Biochemist: The target is ribosomal RNA small subunit methyltransferase G from Nitratidesulfovibrio vulgaris, and its partner is a 73-residue minibinder.

Target sequence: MAGRVEVSRKELTKFCREAGFEPSPGMLEAIAGYLELLLHWNRSMNLVGTRTWQDTFHTLVVDSLHLAAFLDTLPLPPEPEVWDLGAGAGLPGIPLRAAWQRGNYTMVEAREKRAMFLRMALARHPLPGTNVFQGRAEAFMPSRPPADLVVSRAFMPWRELLDFVSGHLAPGGQVVFLSLDPVPASLPEGWAVEAESLYGTRCGGRYFWSLRPIIVPN

Starting binder: DTEEELAEIVRDVEEEVLEAFDATGSDAALRILASDDGSEEPDVSHLSRAEKRRGIRAFFRRFYDLLLEDLRQ

Predicted starting complex, target first:
């Protein structure tokens, strides 16, 4: 019989501090509970490539903490409309929402089992303004107010994503990517870099880029 | 037994969610589990307590069935 995965809150606190973040008690419990659930279910669902919660933190969850800090530097409305396209197993989305609770955040996931895992995770530990759309992003985007922020990790190639969302962004809307590489010198016509951030992890340096349209829809 | 392990994993979380619902009476979990279209506030207030519990169990039954189909392939 499979035993429950237990995440040491003391150890998790240490890892957050090593990354430069002081976790609130609520953030700590949300992230720990998510890691326990993720690793328990990974045995049956192949949700992540890491095998321990410690490796999962250092490889994946830590990005969400840095993303929370990066998003606070962007010119977003106080309560933005946020889309997490291709949300997968909830990375960066669920740990991000544990650390950053502004606005309305929808995790969009077309694969039924993955979307049901996300709904189960949120049912077990609700996060403010955080929801799941089970379906294709093409069906999701027209059903919502225009996005102030699109977050994407490995949903599609970044140039394609820009075309994909360009008609759905609010004025001043941002598209944020996580990458191993700095922002490319050449961007598609009509797009500019809003911000770039380099951060370090135990697994090496990584980047966020925020891109925005030069022509702001009314 | 792999199928028995899968059933146990699903049952463990199902019972945790039901226990929290029984203890608090909160509709928060059911609203999330009842919505697949990103709606934040499906109205479940008209349901009896028993109907709400059945809705929670229905979600986990479907989830188990999907995982079981995948396992048998």
């Amino acid at each position: 019989m499979a035993g429950r995965v237990e995440v040491s809150r003391k150890e998790l606190t240490k890892f957050c501090r090593e990354a430069g973040f002081e976790p609130s008690p609520g953030m700590l419990e949300a992230i720990a509970g998510y890691l326990e659930l993720l690793l328990h279910w990974n045995r049956s669902m192949n949700l992540v490539g890491t095998r321990t919660w410690q490796d999962t933190f250092h490889t994946l969850v830590v990005d969400s903490l840095h993303l929370a800090a990066f998003l606070d530097t962007l010119p977003l409305p106080p309560e933005p409309e946020v889309w997490d396209l291709g949300a997968g197993a909830g990375l960066p989305g669920i740990p991000l929402r544990a650390a950053w609770q502004r606005g309305n955040y929808t995790m969009v996931e077309a694969r039924e089992k993955r979307a049901m895992f996300l709904r189960m995770a949120l049912a077990r530990h609700p996060l403010p303004g955080t929801n799941v759309f089970q379906g294709r992003a093409e069906a999701f985007m027209p059903s919502r107010p225009p996005a102030d922020l699109v977050v994407s990790r490995a949903f599609m190639p970044w140039r394609e994503l820009l075309d994909f969302v360009s008609g759905h962004l609010a004025p001043g809307g941002q598209v944020v990517f996580l990458s191993l590489d700095p922002v490319p010198a050449s961007l598609p016509e009509g797009w500019a870099v809003e911000a770039e951030s380099l951060y370090g992890t135990r697994c090496g340096g990584r980047y966020f880029w925020s891109l925005r349209p030069i022509i702001v829809p009314n | 037994d792999t199928e028995e392990e899968l059933a146990e994993i699903v049952r463990d979380v199902e019972e945790e969610v039901l226990e929290a619902f029984d203890a608090t009476g909160s509709d928060a979990a059911l609203r999330i589990l009842a919505s697949d279209d990103g709606s934040e506030e499906p109205d479940v207030s008209h349901l009896s307590r028993a109907e709400k519990r059945r809705g929670i169990r229905a979600f986990f039954r479907r989830f188990y069935d999907l995982l079981l189909e995948d396992l048998r392939q």

Where is the site?

Structural biologist: Mostly on target helices, where hydrophobic W41, M45, M116, M120 and A123 lie among charged E112, K113, R119 and R124. The binder's three helices cover this surface, and a loop reaches the target strand at V132 to Q134. All structures and outcomes here are computed; none of these binders has been made or assayed.

Biochemist: Trial 1 gives the binder E8F, V10Y and L66Y. What happens?

Structural biologist: The modelled interaction gets much weaker. Binder Y10 adds a hydrogen bond to target S44 and Y66 reaches target K113, but F8 finds no stable partner. Binder I9 and V13 lose target W41, suggesting that added bulk unseats helix 1.

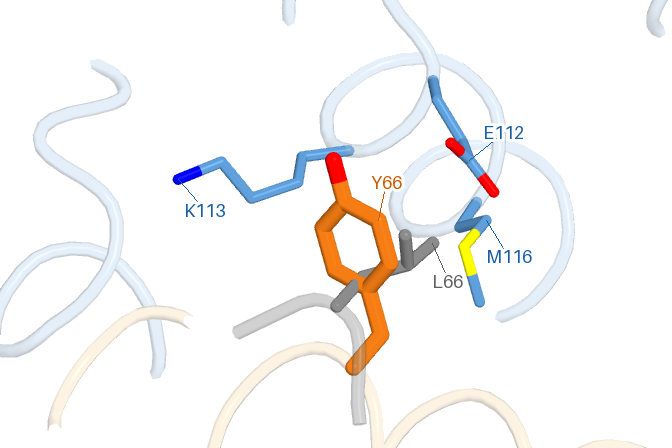
L66Y near target E112, K113 and M116, with the old side chain gray, the new one orange and target residues blue. Each close-up shows one of several predicted models, with close polar atoms joined by dashes; the discussion ignores those that don't recur across predictions.

Biochemist: What about S35E with F59Y?

Structural biologist: The pair underperforms in silico, so the start remains the incumbent. Loop residue E35 adds contact with target N131, but the pose shifts. In helix 3, F59 lies against target M116, R119 and M120, whereas Y59 only grazes M116.

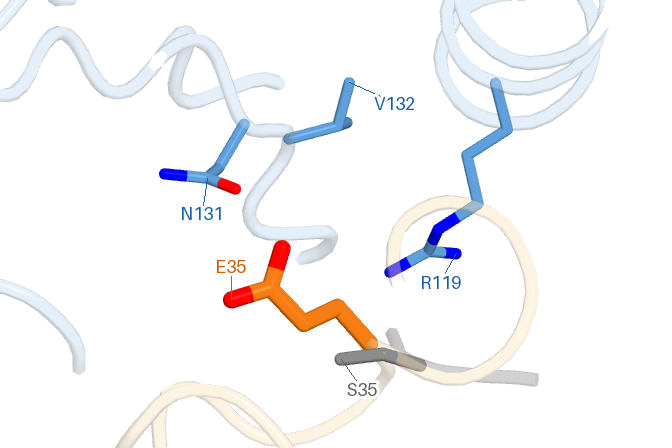
S35E beside target R119, N131 and V132.

Biochemist: And A29F with E40Y?

Structural biologist: They underperform badly in silico. F29 in helix 2 adds target M120, and the previously free loop position 40 hydrogen-bonds to target T106 and R144. However, helix 1 loses contacts with target M120 and R124, perhaps outweighing those gains.

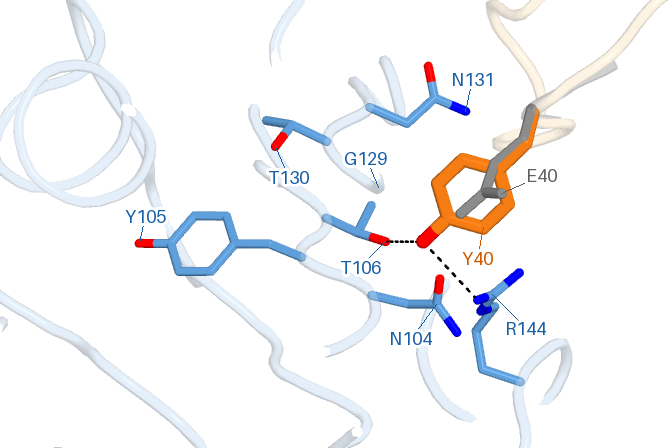
E40Y among target N104, T106, N131 and R144.

Biochemist: Trial 4 pairs E8W with F63I.

Structural biologist: The modelled interaction is about unchanged. In helix 3, I63 keeps target W41, M45 and M116 but gives up F117 and M120. W8 gains packing that includes target H40 and R43, so the effects may offset each other.

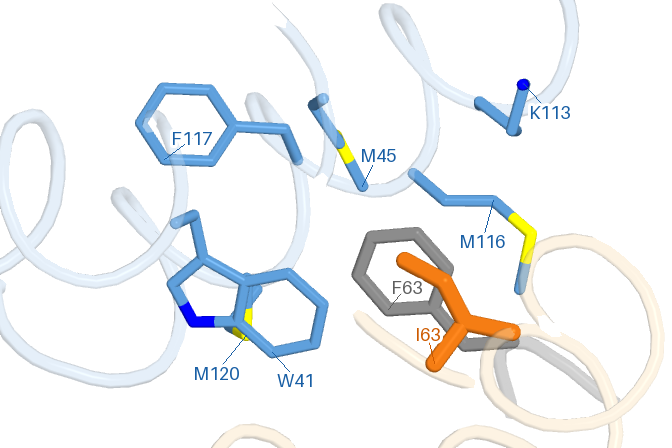
F63I facing target W41, M45, M116, F117 and M120.

Biochemist: What do D37S and E40D do in the loop?

Structural biologist: They outperform the start in silico, giving a new incumbent. Local contacts don't explain it: position 37 still touches target F133, and 40 still lacks a lasting partner. Farther away, binder E5 gains a hydrogen bond to target S44.

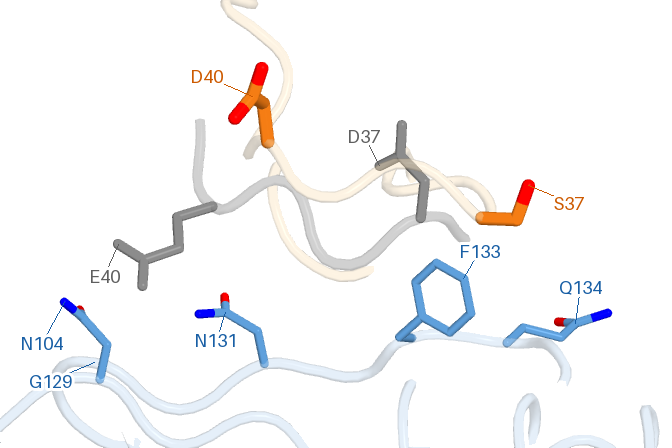
D37S and E40D near target N131, F133 and Q134.

Biochemist: Trial 6 introduces E5Y, I9Y and L33Y.

Structural biologist: The modelled interaction gets far weaker. In the incumbent, these positions meet target S44, H40, W41, R119 and A123. Tyrosines might crowd them, but the variant cannot be placed reliably, so its contacts are unknown.

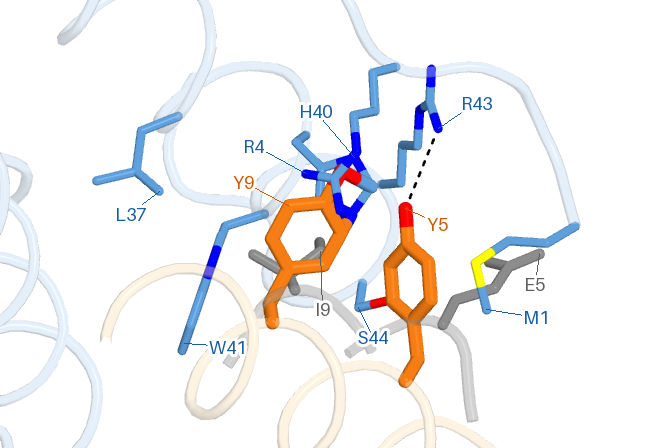
E5Y and I9Y with target H40, W41 and S44.

Biochemist: How about I9Q, D12E and S39G?

Structural biologist: The modelled interaction gets slightly stronger, and all three carry forward. Q9 preserves packing against target H40 and W41 while adding hydrogen bonds to H40 and S44. E12 trades a salt bridge with target R4 for contact with H40, and G39 releases target R144. No substitution can be credited alone.

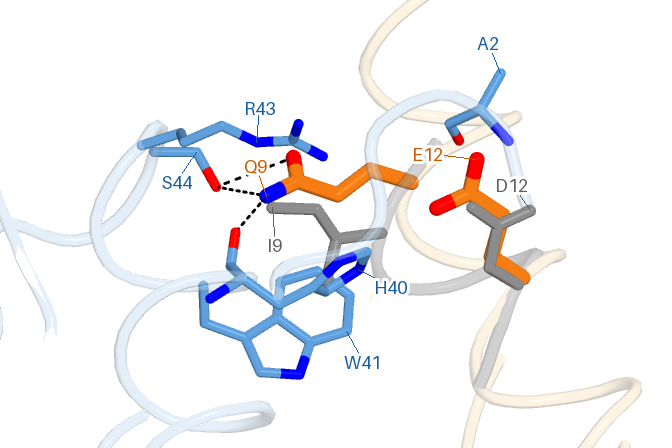
I9Q and D12E near target H40, W41 and S44, with the old binder laid onto the new pose.

Biochemist: Trial 8 combines V13L, S35R and D36K.

Structural biologist: It underperforms heavily in silico. L13 loses target H40, K36 exchanges a backbone bond to target R119 for contact with F133, and R35 sits near R119, where like charges may repel. The binder moves, breaking hydrogen bonds at its Q9.

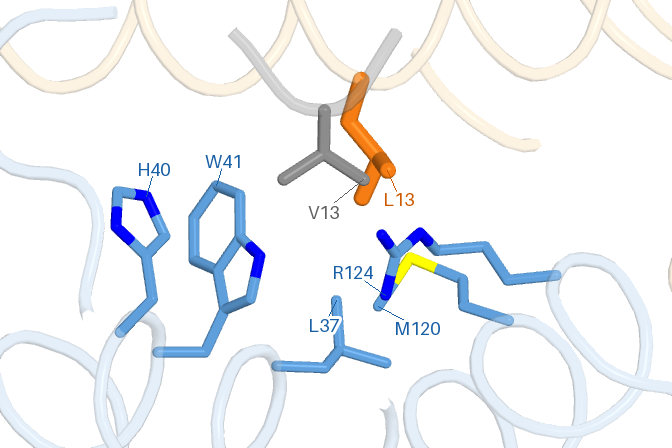
V13L among target L37, H40, W41 and M120.

Biochemist: What of F59L and D70Q, in helix 3?

Structural biologist: A much weaker modelled interaction results. L59 no longer holds target M116 and M120, and Q70 replaces the salt bridge to target K113 with a hydrogen bond to E112. The pose changes too; losing either the ring or the charge could be responsible.

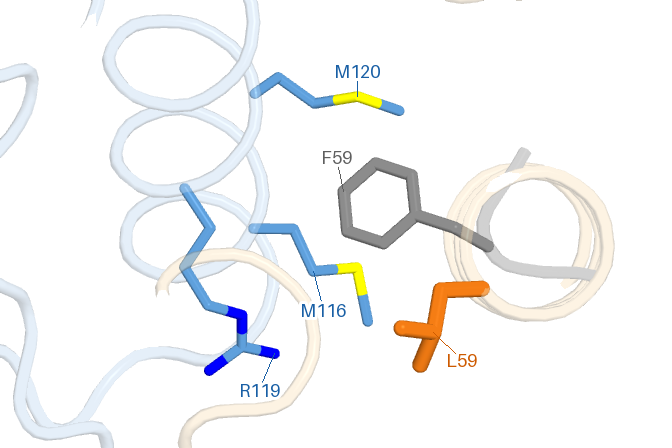
F59L beside target M116, R119 and M120.

Biochemist: Trial 10 makes A7E, Q9L and A28S.

Structural biologist: It roughly ties the incumbent in silico. Position 7 stays off the interface, and S28 merely brushes target P126. L9 rests against target H40 and W41 without glutamine's hydrogen bonds, suggesting those bonds are dispensable.

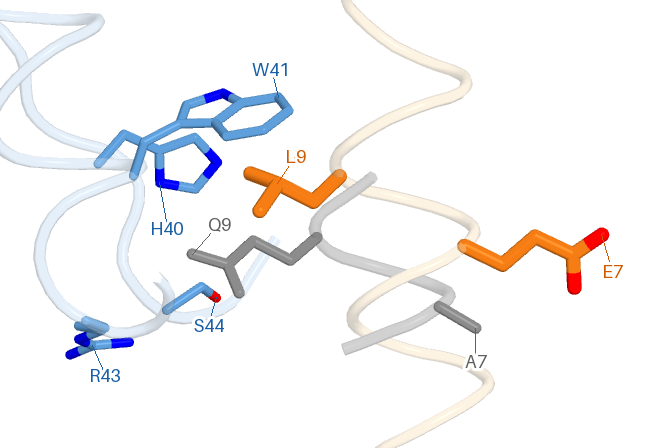
Q9L and A7E with target H40, W41 and S44.

Biochemist: And V10W with S37D?

Structural biologist: In silico, they underperform by a wide margin. D37 touches target F133 but loses serine's backbone pairing with Q134. W10 adds a hydrogen bond to target S44, while binder Q9 loses its packing on target H40 and W41. As with V10Y, a large ring may displace its neighbours.

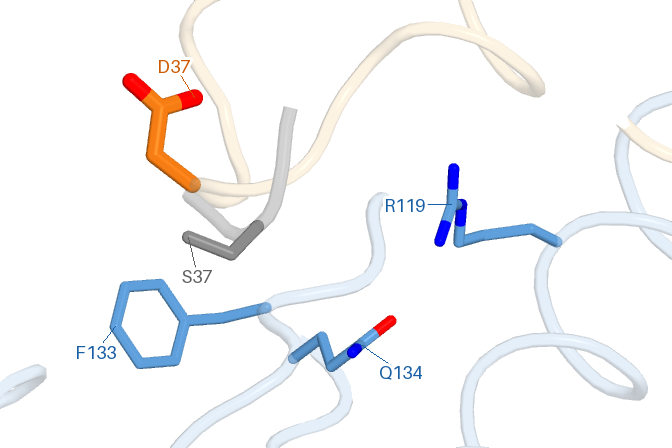
S37D near target R119, F133 and Q134.

Biochemist: Trial 12 brings V17F and S35A.

Structural biologist: The modelled interaction gets stronger, making this the incumbent. In helix 1, V17 hardly reaches target R124, whereas F17 lies against M120, A123 and R124. Position 35 only skims target R119 either way. The ring plausibly covers spare hydrophobic surface, though no variant separates the two substitutions.

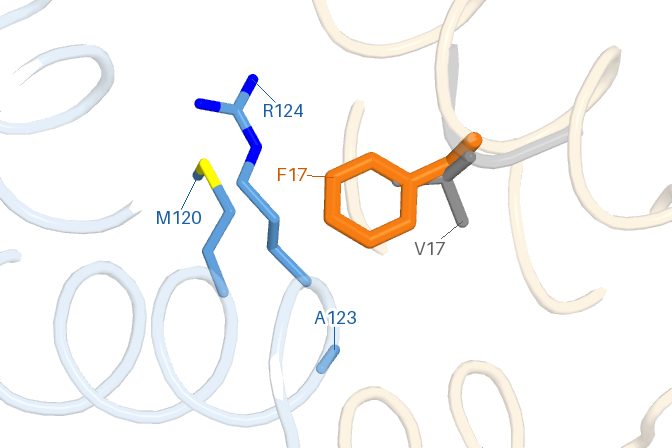
V17F beside target M120, A123 and R124.

Biochemist: What follows from A29S, D36G and F59Y?

Structural biologist: Little change in the modelled interaction. S29 and Y59 hydrogen-bond to the target backbone at A123 and M116 respectively, and G36's backbone bonds to target R119. Y59 loses target M120. The new bonds may only repay the cost of shedding water.

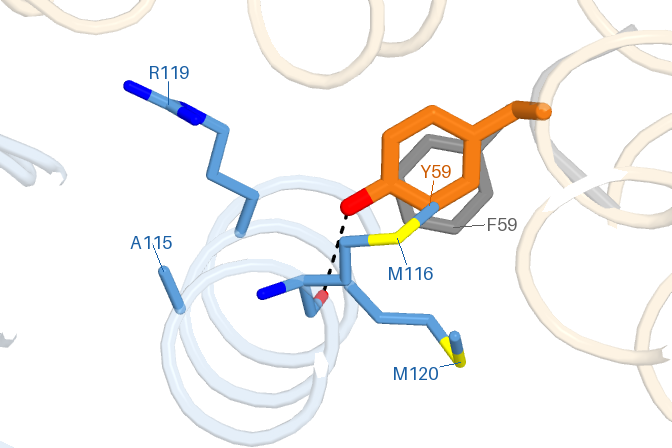
F59Y near target M116, R119 and M120.

Biochemist: Trial 14 pairs G39F with F63E.

Structural biologist: This one underperforms in silico. F39 gains packing around target F133 and R144, but binder S37 loses its bond to target Q134. Of phenylalanine's partners, E63 retains only target W41; a carboxylate probably suits that methionine-rich patch poorly.

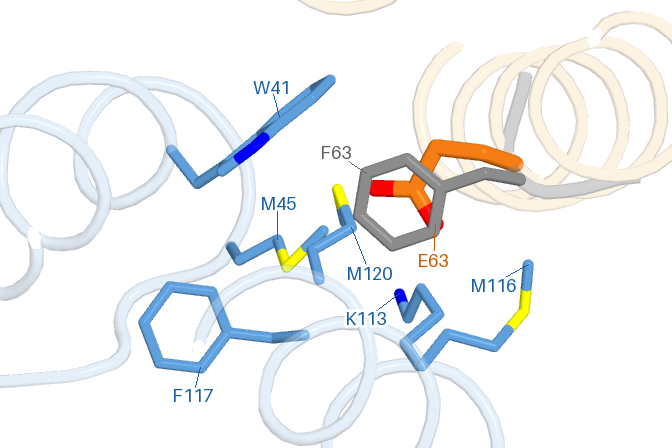
F63E among target W41, M45, M116 and M120.

Biochemist: How do A29P, S37P and F59Y fare?

Structural biologist: About level with the incumbent in silico. P29 loosens contact with target A123. P37 keeps the backbone pairing with target Q134 and adds a bond to R119, while Y59 retains both target methionines and bonds to M116's backbone.

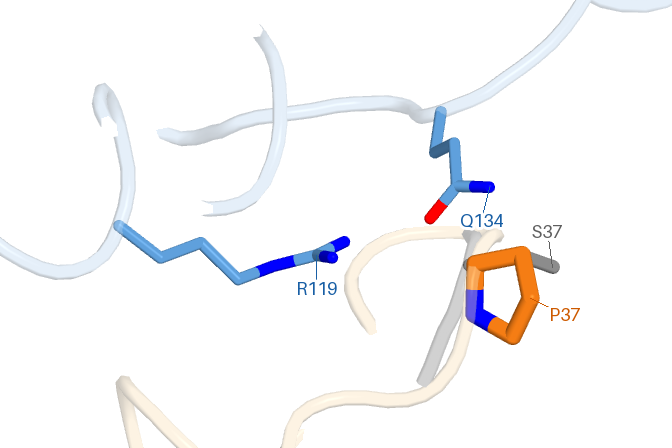
S37P beside target R119 and Q134.

Biochemist: Trial 16 makes E12Q and V13Y.

Structural biologist: The modelled interaction holds steady. Both positions keep their partners and add target R4, with Y13 also reaching target R124. There seems to be room for a ring here, without evident reward.

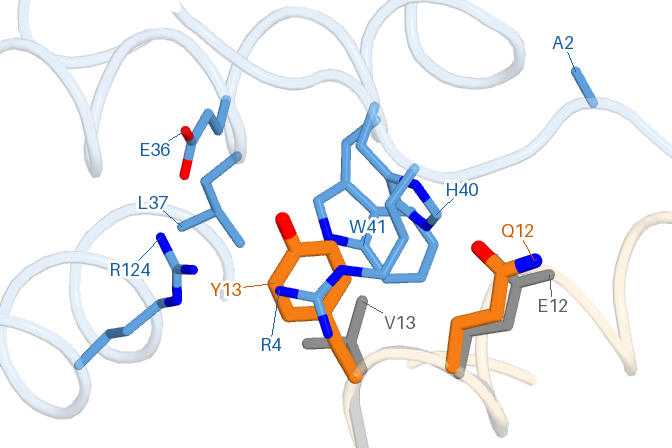
V13Y and E12Q near target R4, H40, W41 and R124.

Biochemist: And S37P with F59Y, leaving binder A29 alone?

Structural biologist: No real difference emerges in silico. P37 and Y59 again add hydrogen bonds to target R119 and M116, respectively. Comparison with trial 15 suggests that A29P matters little in this setting.

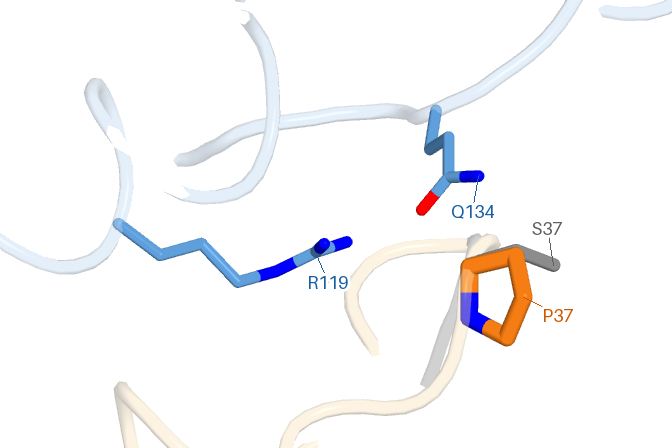
S37P with target R119 and Q134.

Biochemist: Trial 18 combines E12I and F63L.

Structural biologist: It performs much like the incumbent in silico. I12 keeps target H40 and adds A2 and R4. L63 loses target K113 and M120 but holds W41, M45 and M116. As with isoleucine, hydrophobic character may suffice without a ring.

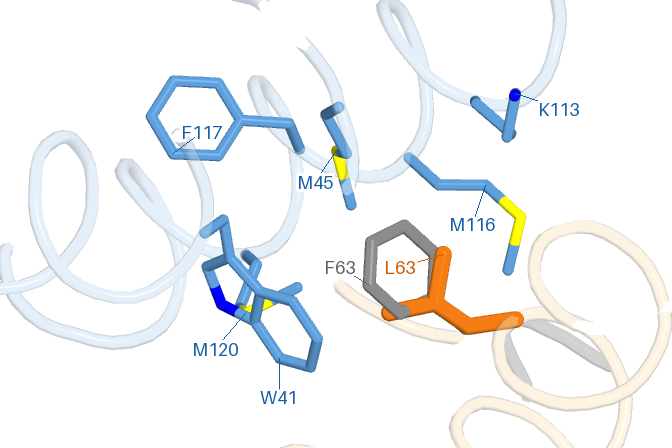
F63L facing target W41, M45 and M116.

Biochemist: What about Q9G, G39L and L66W?

Structural biologist: The modelled interaction gets weaker. G9 keeps only a backbone bond to target H40. L39 gains target F133 and R144, and W66 adds a hydrogen bond to target E112. Lost packing at position 9 is a plausible cause, though either larger side chain could contribute.

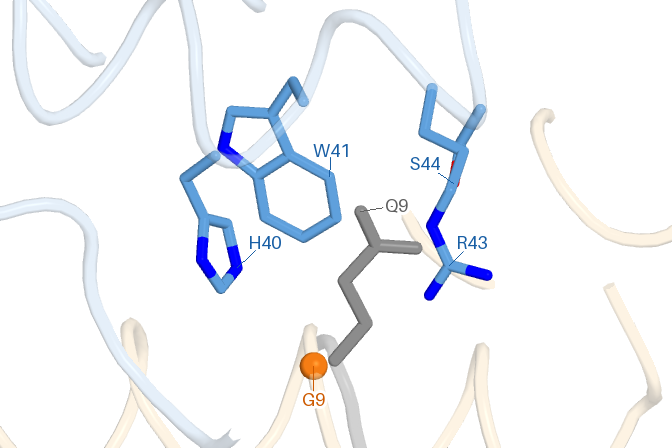
Q9G near target H40, W41 and S44.

Biochemist: Which design is best overall?

Structural biologist: The incumbent from trial 12, which far outperforms the start in silico. It carries I9Q, D12E, V17F, S35A, D37S, S39G and E40D.

Its sequence: DTEEELAEQVREVEEEFLEAFDATGSDAALRILAADSGGDEPDVSHLSRAEKRRGIRAFFRRFYDLLLEDLRQ

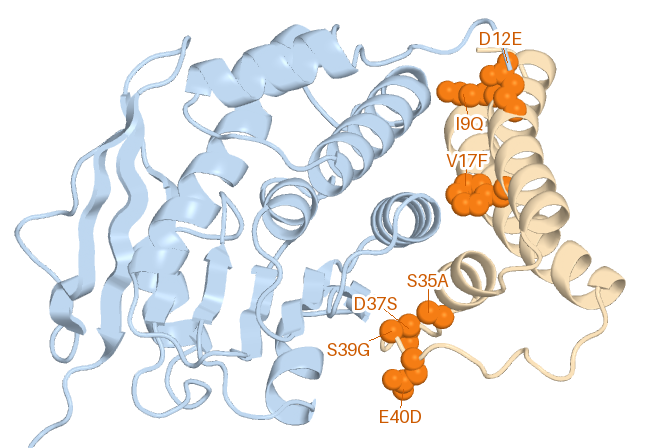
The whole final complex, with the target pale blue, the binder pale orange and side chains that differ from the start as orange spheres.

Biochemist: So what does this target want from a binder?

Structural biologist: The predictions favor a hydrophobic centre with complementary charges around it, although substitutions come in groups, so individual preferences are inferred. In helix 1, that means glutamine or leucine at 9 against target H40 and W41, a compact valine at 10, and phenylalanine at 17 over target M120, A123 and R124. In helix 2, A29, I32 and L33 surround target A123.

In helix 3, they favor an aromatic residue at 59, with phenylalanine more dependable than tyrosine, and a sizeable hydrophobe at 63. Together with binder F60 and L67, these cover the target's methionines and W41. At the edges, binder E16 pairs with target R4 and R124, binder R62 with target E112, and binder D70 with target K113. Serine or proline at 37 lets the loop backbone meet target Q134.

The predictions argue against large rings at binder position 10, glycine at 9, an acid at 63 and positive charge beside target R119. Bulky residues at 39 and rings at 66 also appear only in designs that underperform in silico. Extra contacts seem to offer little when they cost the packing already in place.